# Mutating a minibinder against adenosylmethionine decarboxylase

The target is bacterial adenosylmethionine decarboxylase: MHLVVDGYGADTVKLQDEKLIRTFLDEYPDAIGMTKMIAPQVYTYHGPVAEDWGVSGFVLIAESHISIHTFPDRGYVNIDIFSCKDFNTDEALEDVKTTFGLPEVKVWRMDRGTEYSTPSEAHTGMVRERSSIVSSGGPTDG

Starting binder: DNEAINLLIQQLEAESAALRYRRREDGEDEEFIDRLIEQRDEAIEVLEEAKRRGESIKEAFQAYIRVMRRFALQ

Here is the predicted structure of the unmutated complex.
Amino acid sequence: MHLVVDGYGADTVKLQDEKLIRTFLDEYPDAIGMTKMIAPQVYTYHGPVAEDWGVSGFVLIAESHISIHTFPDRGYVNIDIFSCKDFNTDEALEDVKTTFGLPEVKVWRMDRGTEYSTPSEAHTGMVRERSSIVSSGGPTDG
Amino acid sequence: DNEAINLLIQQLEAESAALRYRRREDGEDEEFIDRLIEQRDEAIEVLEEAKRRGESIKEAFQAYIRVMRRFALQ
Repeated sequence: MHLVVDGYGADTVKLQDEKLIRTFLDEYPDAIGMTKMIAPQVYTYHGPVAEDWGVSGFVLIAESHISIHTFPDRGYVNIDIFSCKDFNTDEALEDVKTTFGLPEVKVWRMDRGTEYSTPSEAHTGMVRERSSIVSSGGPTDG
Repeated sequence: DNEAINLLIQQLEAESAALRYRRREDGEDEEFIDRLIEQRDEAIEVLEEAKRRGESIKEAFQAYIRVMRRFALQ
């Protein structure tokens, strides 16, 4: 199961908060039934374009990873949850939206088709969902 | 140091392979899936280069992060 969330108009204080991001990456693998391989790696990033600075973090889990990249000057965050196991993507999306204060999101999800985490929830993971923006250009300037 | 870098590379390789498999089955969002594949393949390349140059784990992860962030903005 693979969930990619692009958040727009995000709470910029939260997007700069290394502790918030580290705590999420440290705790969320347990929520999807996975064991961390290493501690979360979280860095404040400064690149060649000043307005593209932010916080980047990732955590490696047994056969999966979770990454977060924030862009406070743009009010934008990219969150990528890849797992070899199924997980409830509707719950994950809500958890992400609540944690980072995301009023607008663009969501992409992909499942493995014939696999279910539970009979009642499996079908929601088989549908591509776009809440506000087409996916063709990806999240560039918000 | 190389152990953590190798773990990240192994995950990126597995993810890239899974995305290629799904791309073959999905005619929609092909461009988006291709960007996710390119993102991972390029990240693998910079991590392998960091290993060859004997860079620190921090330098390797920062090179990886730079790639991941560039593709996030596309």

All structures and binding outcomes here are computational estimates, and none has been measured.

## Candidate 1

Mutating binder Leu36 to Phe, Ala72 to Pro and Gln74 to His is disfavored by the calculation. Phe36 and His74 add contacts, but the binder shifts, and position 72 loses target Phe71, Asn78 and a backbone hydrogen bond to Tyr76. Proline may distort the end of helix 3. The starting binder remains the working design.

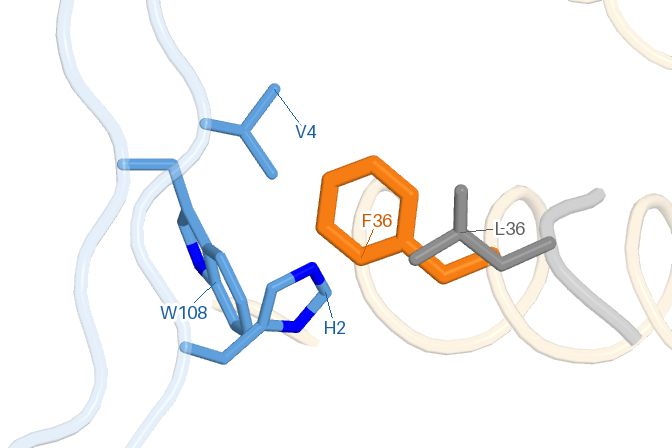
Leu36 to Phe, with the old side chain gray, the new one orange, and target His2, Val4 and Trp108 blue. Each close-up shows one of several predicted models, with close polar atoms joined by dashes; the text follows the consensus of the predictions, so the two can differ.

## Candidate 2

With Asp29 to Glu, Ile33 to Asn, Tyr64 to Arg and Gln74 to Asn, predicted binding is weaker. Loop position 29 loses a hydrogen bond to target Trp108 and a salt bridge to Arg128. In helix 2, polar Asn33 leaves target Trp108 and Met110, plausibly a poor match for that hydrophobic surface.

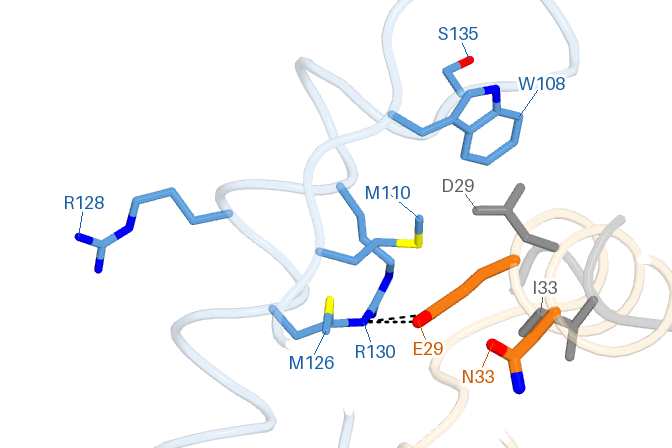
Asp29 to Glu and Ile33 to Asn, with target Trp108, Met110 and Arg128.

## Candidate 3

Leu19 to Ile, Arg40 to Glu, Ala72 to Leu and Leu73 to Met leave the prediction about unchanged and are not kept. Helix 2 loses Arg40's salt bridge to target Asp80, while Leu72 reaches target His69 and Met73 reaches target Arg74. Gains and losses may cancel.

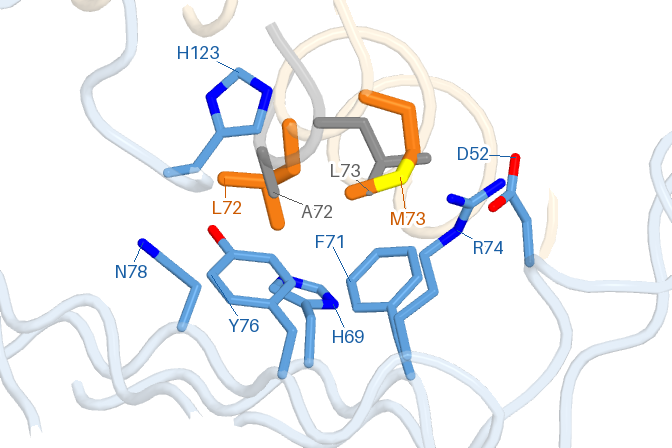
Leu73 to Met and Ala72 to Leu, with target His69, Phe71 and Arg74.

## Candidate 4

The calculation strongly disfavors Ala4 to Phe, Leu19 to Trp and Tyr64 to Ser together. Both new helix 1 aromatics gain contacts, but Ser64 loses target Phe58, and binder Leu8 leaves target Leu60 as the binder moves. Added bulk may be displacing helix 1.

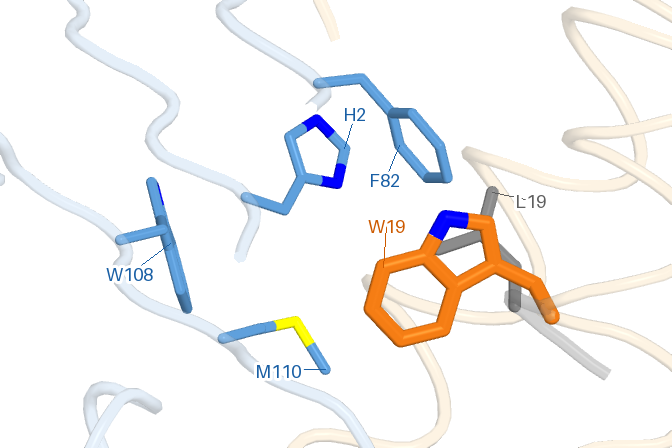
Leu19 to Trp, with target His2, Phe82 and Met110.

## Candidate 5

Ala18 to Ile, Lys58 to Trp and Arg69 to Asn give much weaker predicted binding. In helix 3, Arg69 lies against target Tyr45, His69 and Phe71 and hydrogen-bonds to the target backbone at Asp52, Trp53, Val55 and Thr70. The shorter asparagine keeps a bond to target Ser56 but loses those backbone bonds, a likely cost.

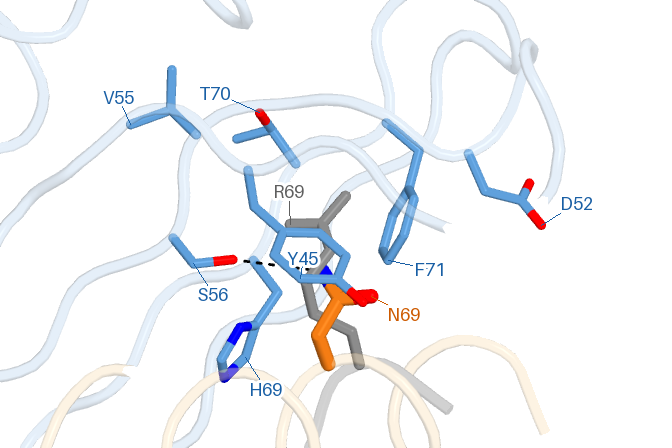
Arg69 to Asn, with target Tyr45, Asp52, Ser56 and Phe71.

## Candidate 6

Asp26 to Asn, Arg40 to Asp, Arg66 to Ile and Arg69 to Lys are disfavored. Lysine keeps the charge and bonds to the target backbone at Asp52 and Thr70, but its single amine reproduces only part of arginine's network. Salt bridges to target Arg128 and Asp80 also disappear.

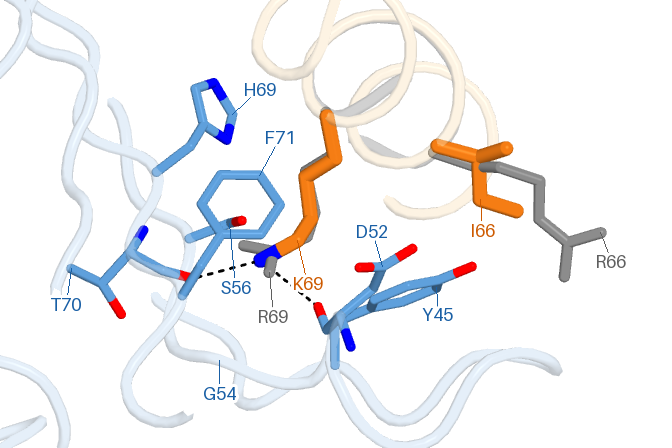
Arg69 to Lys and Arg66 to Ile, with target Tyr45, Asp52 and Thr70.

## Candidate 7

After Gln11 to Lys, Arg22 to Ile, Lys58 to Glu and Ala72 to Leu, predicted binding is similar, so the working design stands. In helix 1, Lys11 preserves glutamine's bonds to the target backbone at Ile61 and Ala62. Ile22 loses a bond to target Asp111 but still touches Met110, so enough may survive.

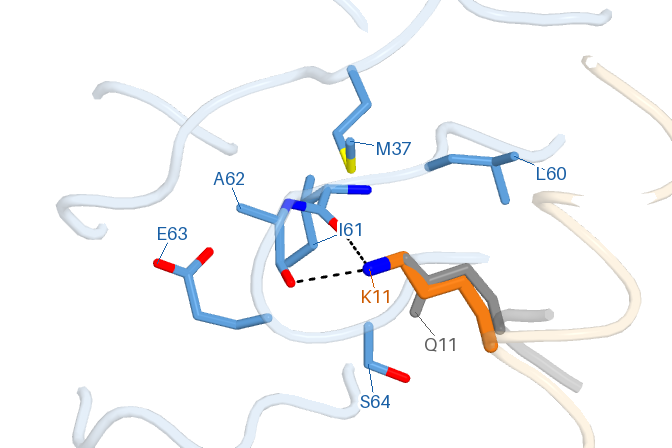
Gln11 to Lys, with target Ile61, Ala62 and Ser64.

## Candidate 8

Gln11 to Ile, Gln62 to Leu and Met68 to Ala are favored by the calculation, and all enter the working design. Ile11 trades hydrogen bonds to the target backbone for contact with target Leu60 and His65. In helix 3, Leu62 newly meets target Tyr43, while Ala68 still touches target His69. Better hydrophobic packing is plausible, though no mutation is tested alone.

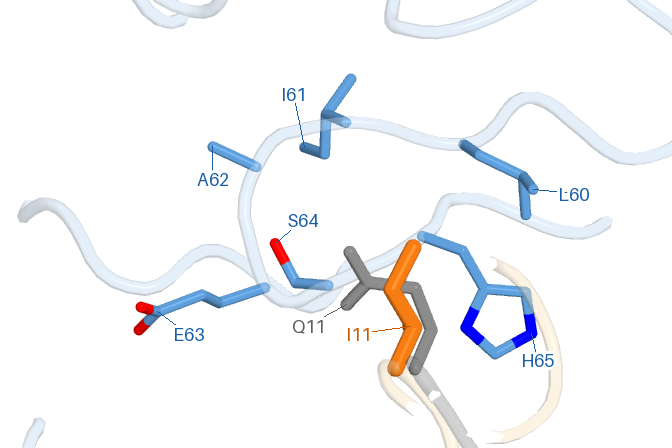
Gln11 to Ile, with target Leu60, Glu63, Ser64 and His65.

## Candidate 9

Carrying Ala14 to Ser, Leu19 to Ser, Arg22 to Ala and Arg69 to Ala, this candidate is predicted to bind far more weakly. Ala69 retains only target Tyr45, and Ser19 exchanges target Phe82 and Met110 for a hydrogen bond to Arg112. That seems poor compensation for arginine's lost network.

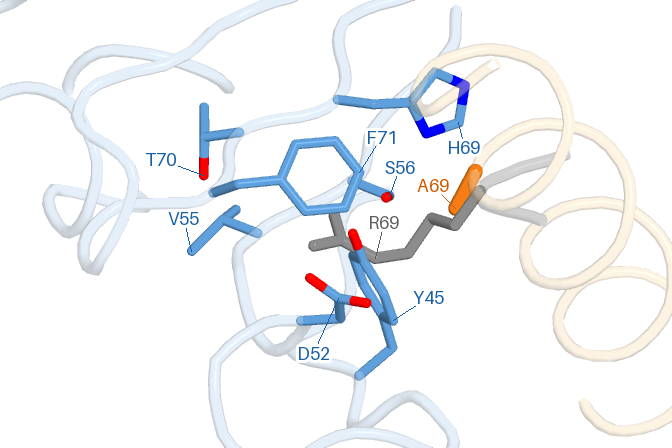
Arg69 to Ala, with target Tyr45, Ser56 and Phe71.

## Candidate 10

Glu15 to Lys, Glu28 to Lys, Arg40 to Met and Leu62 to Ile weaken predicted binding. In helix 1, Lys15 takes over Arg40's salt bridge to target Asp80 but gives up glutamate's hydrogen bonds to target His65. Ile62 also loses target Tyr43, and either loss could matter.

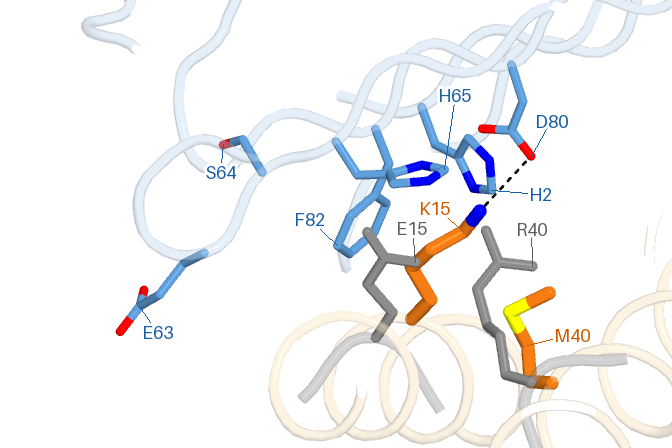
Glu15 to Lys and Arg40 to Met, with target His65, Asp80 and Phe82.

## Candidate 11

Combining Leu7 to Ile, Tyr64 to His and Arg69 to Val is disfavored. Ile7 keeps leucine's partners, but His64 drops a hydrogen bond to target His65. Val69 still touches target Tyr45 and Phe71, suggesting that nonpolar contact cannot replace arginine's hydrogen bonds.

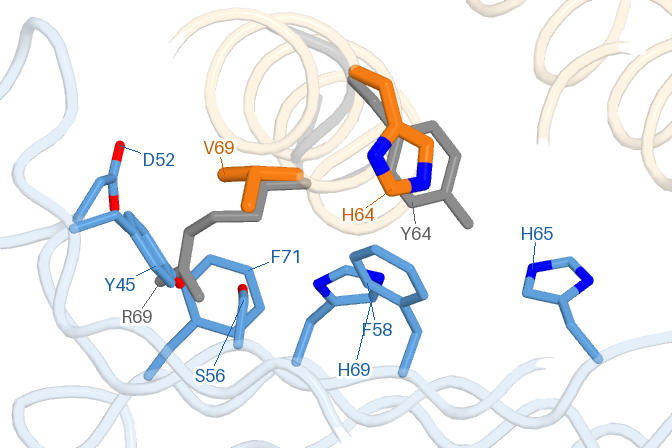
Arg69 to Val and Tyr64 to His, with target Tyr45, Phe58 and His65.

## Candidate 12

With Leu12 to Met, Lys58 to Arg and Arg69 to Trp, the design is predicted to bind more weakly. Trp69 reaches target Gly47 and Pro48 but makes none of arginine's hydrogen bonds. Its bulk may explain why the binder shifts and its Ala72 leaves target Phe71.

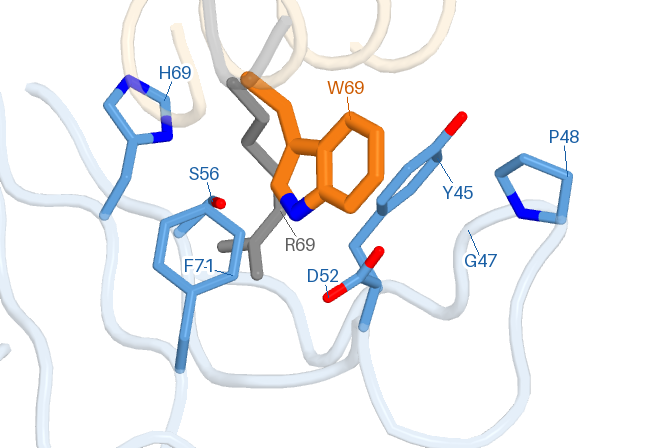
Arg69 to Trp, with target Tyr45, Gly47, Pro48 and Phe71.

## Candidate 13

Ala4 to Arg, Tyr21 to Glu, Glu25 to Lys and Ile57 to Gln tighten predicted binding and all join the working design. In the loop after helix 1, Lys25 forms a salt bridge with target Asp111, where glutamate had no stable partner. Arg4 gains contact with target Ile38. These additions may explain the gain, since positions 21 and 57 hardly engage the target.

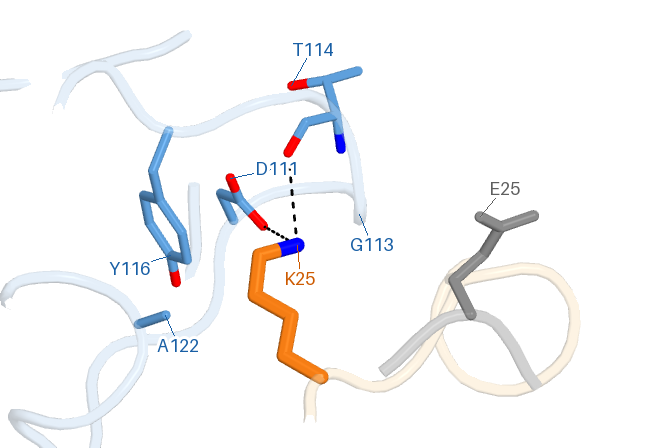
Glu25 to Lys, with target Asp111 and Gly113 and the old binder overlaid on the new pose.

## Candidate 14

Leu36 to Ala, Arg40 to Glu, Arg66 to Met and Arg69 to Ile are strongly disfavored. Ala36 leaves target Met110, the bridge to target Asp80 breaks, and Ile69 keeps aromatic neighbors without hydrogen bonds. Since candidate 3 tolerates Glu40, position 69 is the likelier cause.

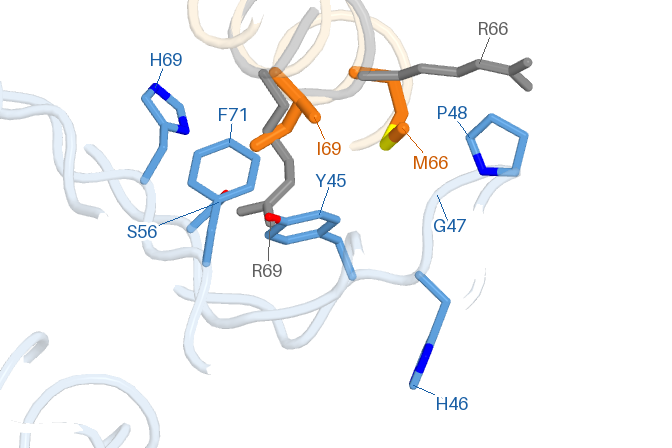
Arg69 to Ile and Arg66 to Met, with target Tyr45, His69 and Phe71.

## Candidate 15

After Arg66 to Phe, Arg69 to Gln and Leu73 to Trp, predicted binding falls sharply. Although polar, Gln69 recovers none of arginine's hydrogen bonds. Phe66 only grazes target Tyr45, and Trp73 loses target Asp52 and Arg74, so helix 3 appears to fit less well.

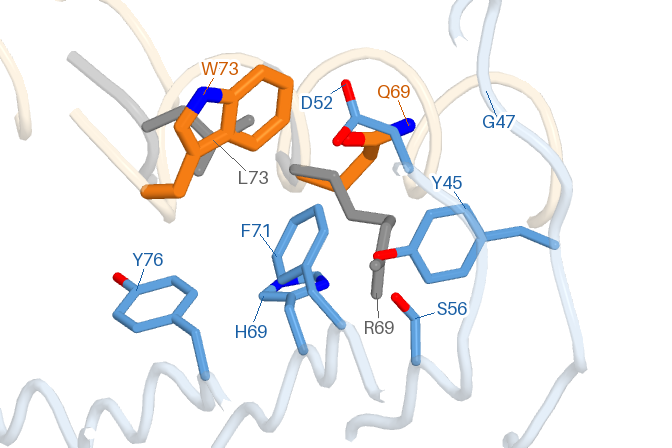
Arg69 to Gln and Leu73 to Trp, with target Tyr45, Phe71 and Tyr76.

## Candidate 16

Arg4 to Ala, Ile11 to Val, Asp29 to Gln and Asp34 to Thr make little computed difference and are not kept. Val11, branched and hydrophobic like isoleucine, holds the same partners. Arg4's contact with target Ile38 and Asp29's bond to target Trp108 vanish, suggesting neither is essential.

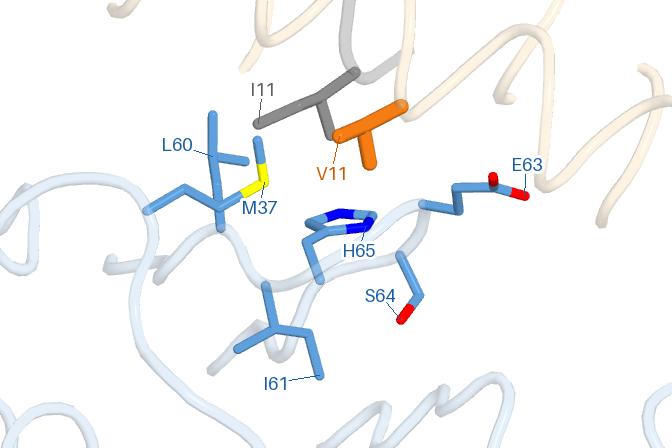
Ile11 to Val, with target Leu60, Glu63, Ser64 and His65.

## Candidate 17

Ile11 to Pro, Glu28 to Lys, Phe32 to Gln and Arg40 to Tyr are heavily disfavored by the calculation. Pro11 loses target Leu60 and, lacking a backbone amide hydrogen, probably disturbs helix 1. Gln32 leaves target Val4, while Tyr40 replaces the salt bridge with hydrogen bonds to target His2 and Asp80.

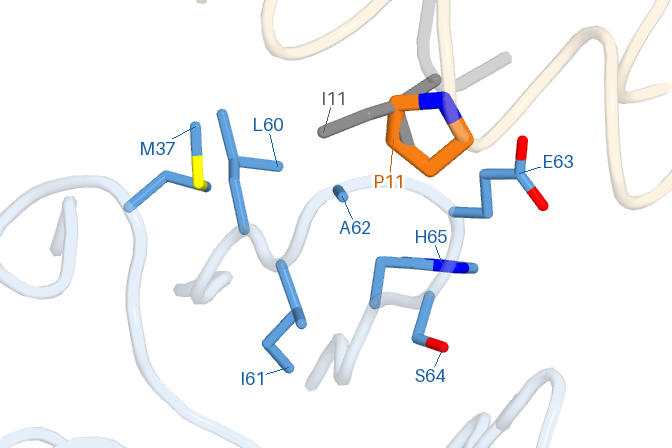
Ile11 to Pro, with target Leu60, Glu63, Ser64 and His65.

## Candidate 18

With Glu15 to Leu, Arg22 to Ile and Leu73 to Arg, predicted binding is much weaker. Leu15 loses the hydrogen bonds to target His65, and Ile22 loses the salt bridge to target Asp111. Arg73 pairs with target Asp52 but sits near target Arg74, where repulsion may offset that gain.

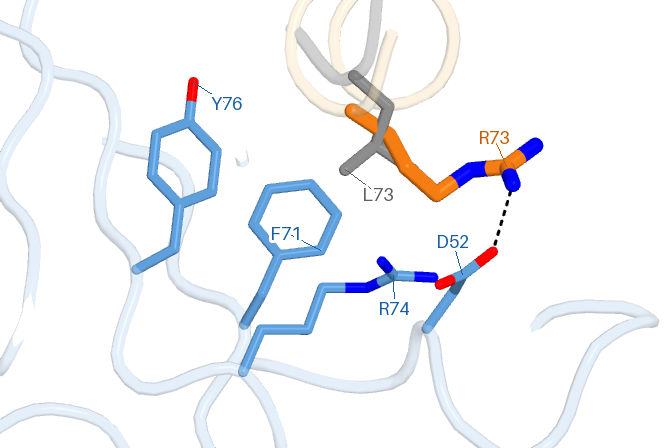
Leu73 to Arg, with target Asp52, Phe71, Arg74 and Tyr76.

## What the predictions favor

The best design combines the mutations of candidates 8 and 13: DNERINLLIQILEAESAALRERRRKDGEDEEFIDRLIEQRDEAIEVLEEAKRRGESQKEAFLAYIRVARRFALQ

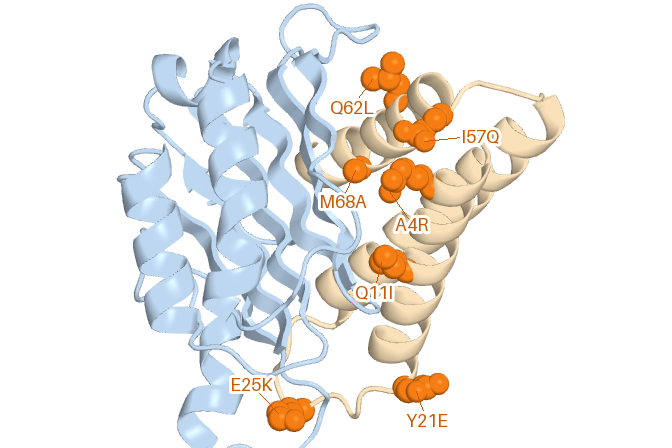
The final complex, with the target pale blue, the binder pale orange and side chains changed from the start as orange spheres.

The predictions most consistently favor arginine at binder position 69, reaching past target aromatics to hydrogen-bond with the backbone. Every candidate replacing it is disfavored, although each carries other mutations too. Around it, binder Phe61, Leu62, Tyr64, Ile65 and Leu73 supply aromatic and aliphatic cover for the target's sheet.

In helix 1, they favor a branched hydrophobic residue at 11, against target Leu60, and glutamate at 15, bonded to target His65. Positive side chains at binder positions 22 and 25 complement target Asp111, while hydrophobic ones at 32, 33 and 36 suit target Val4, Trp108 and Met110.

They argue against prolines in the contacting helices, small polar residues on hydrophobic patches, positive charge beside target Arg74, and extra bulk that costs existing contacts.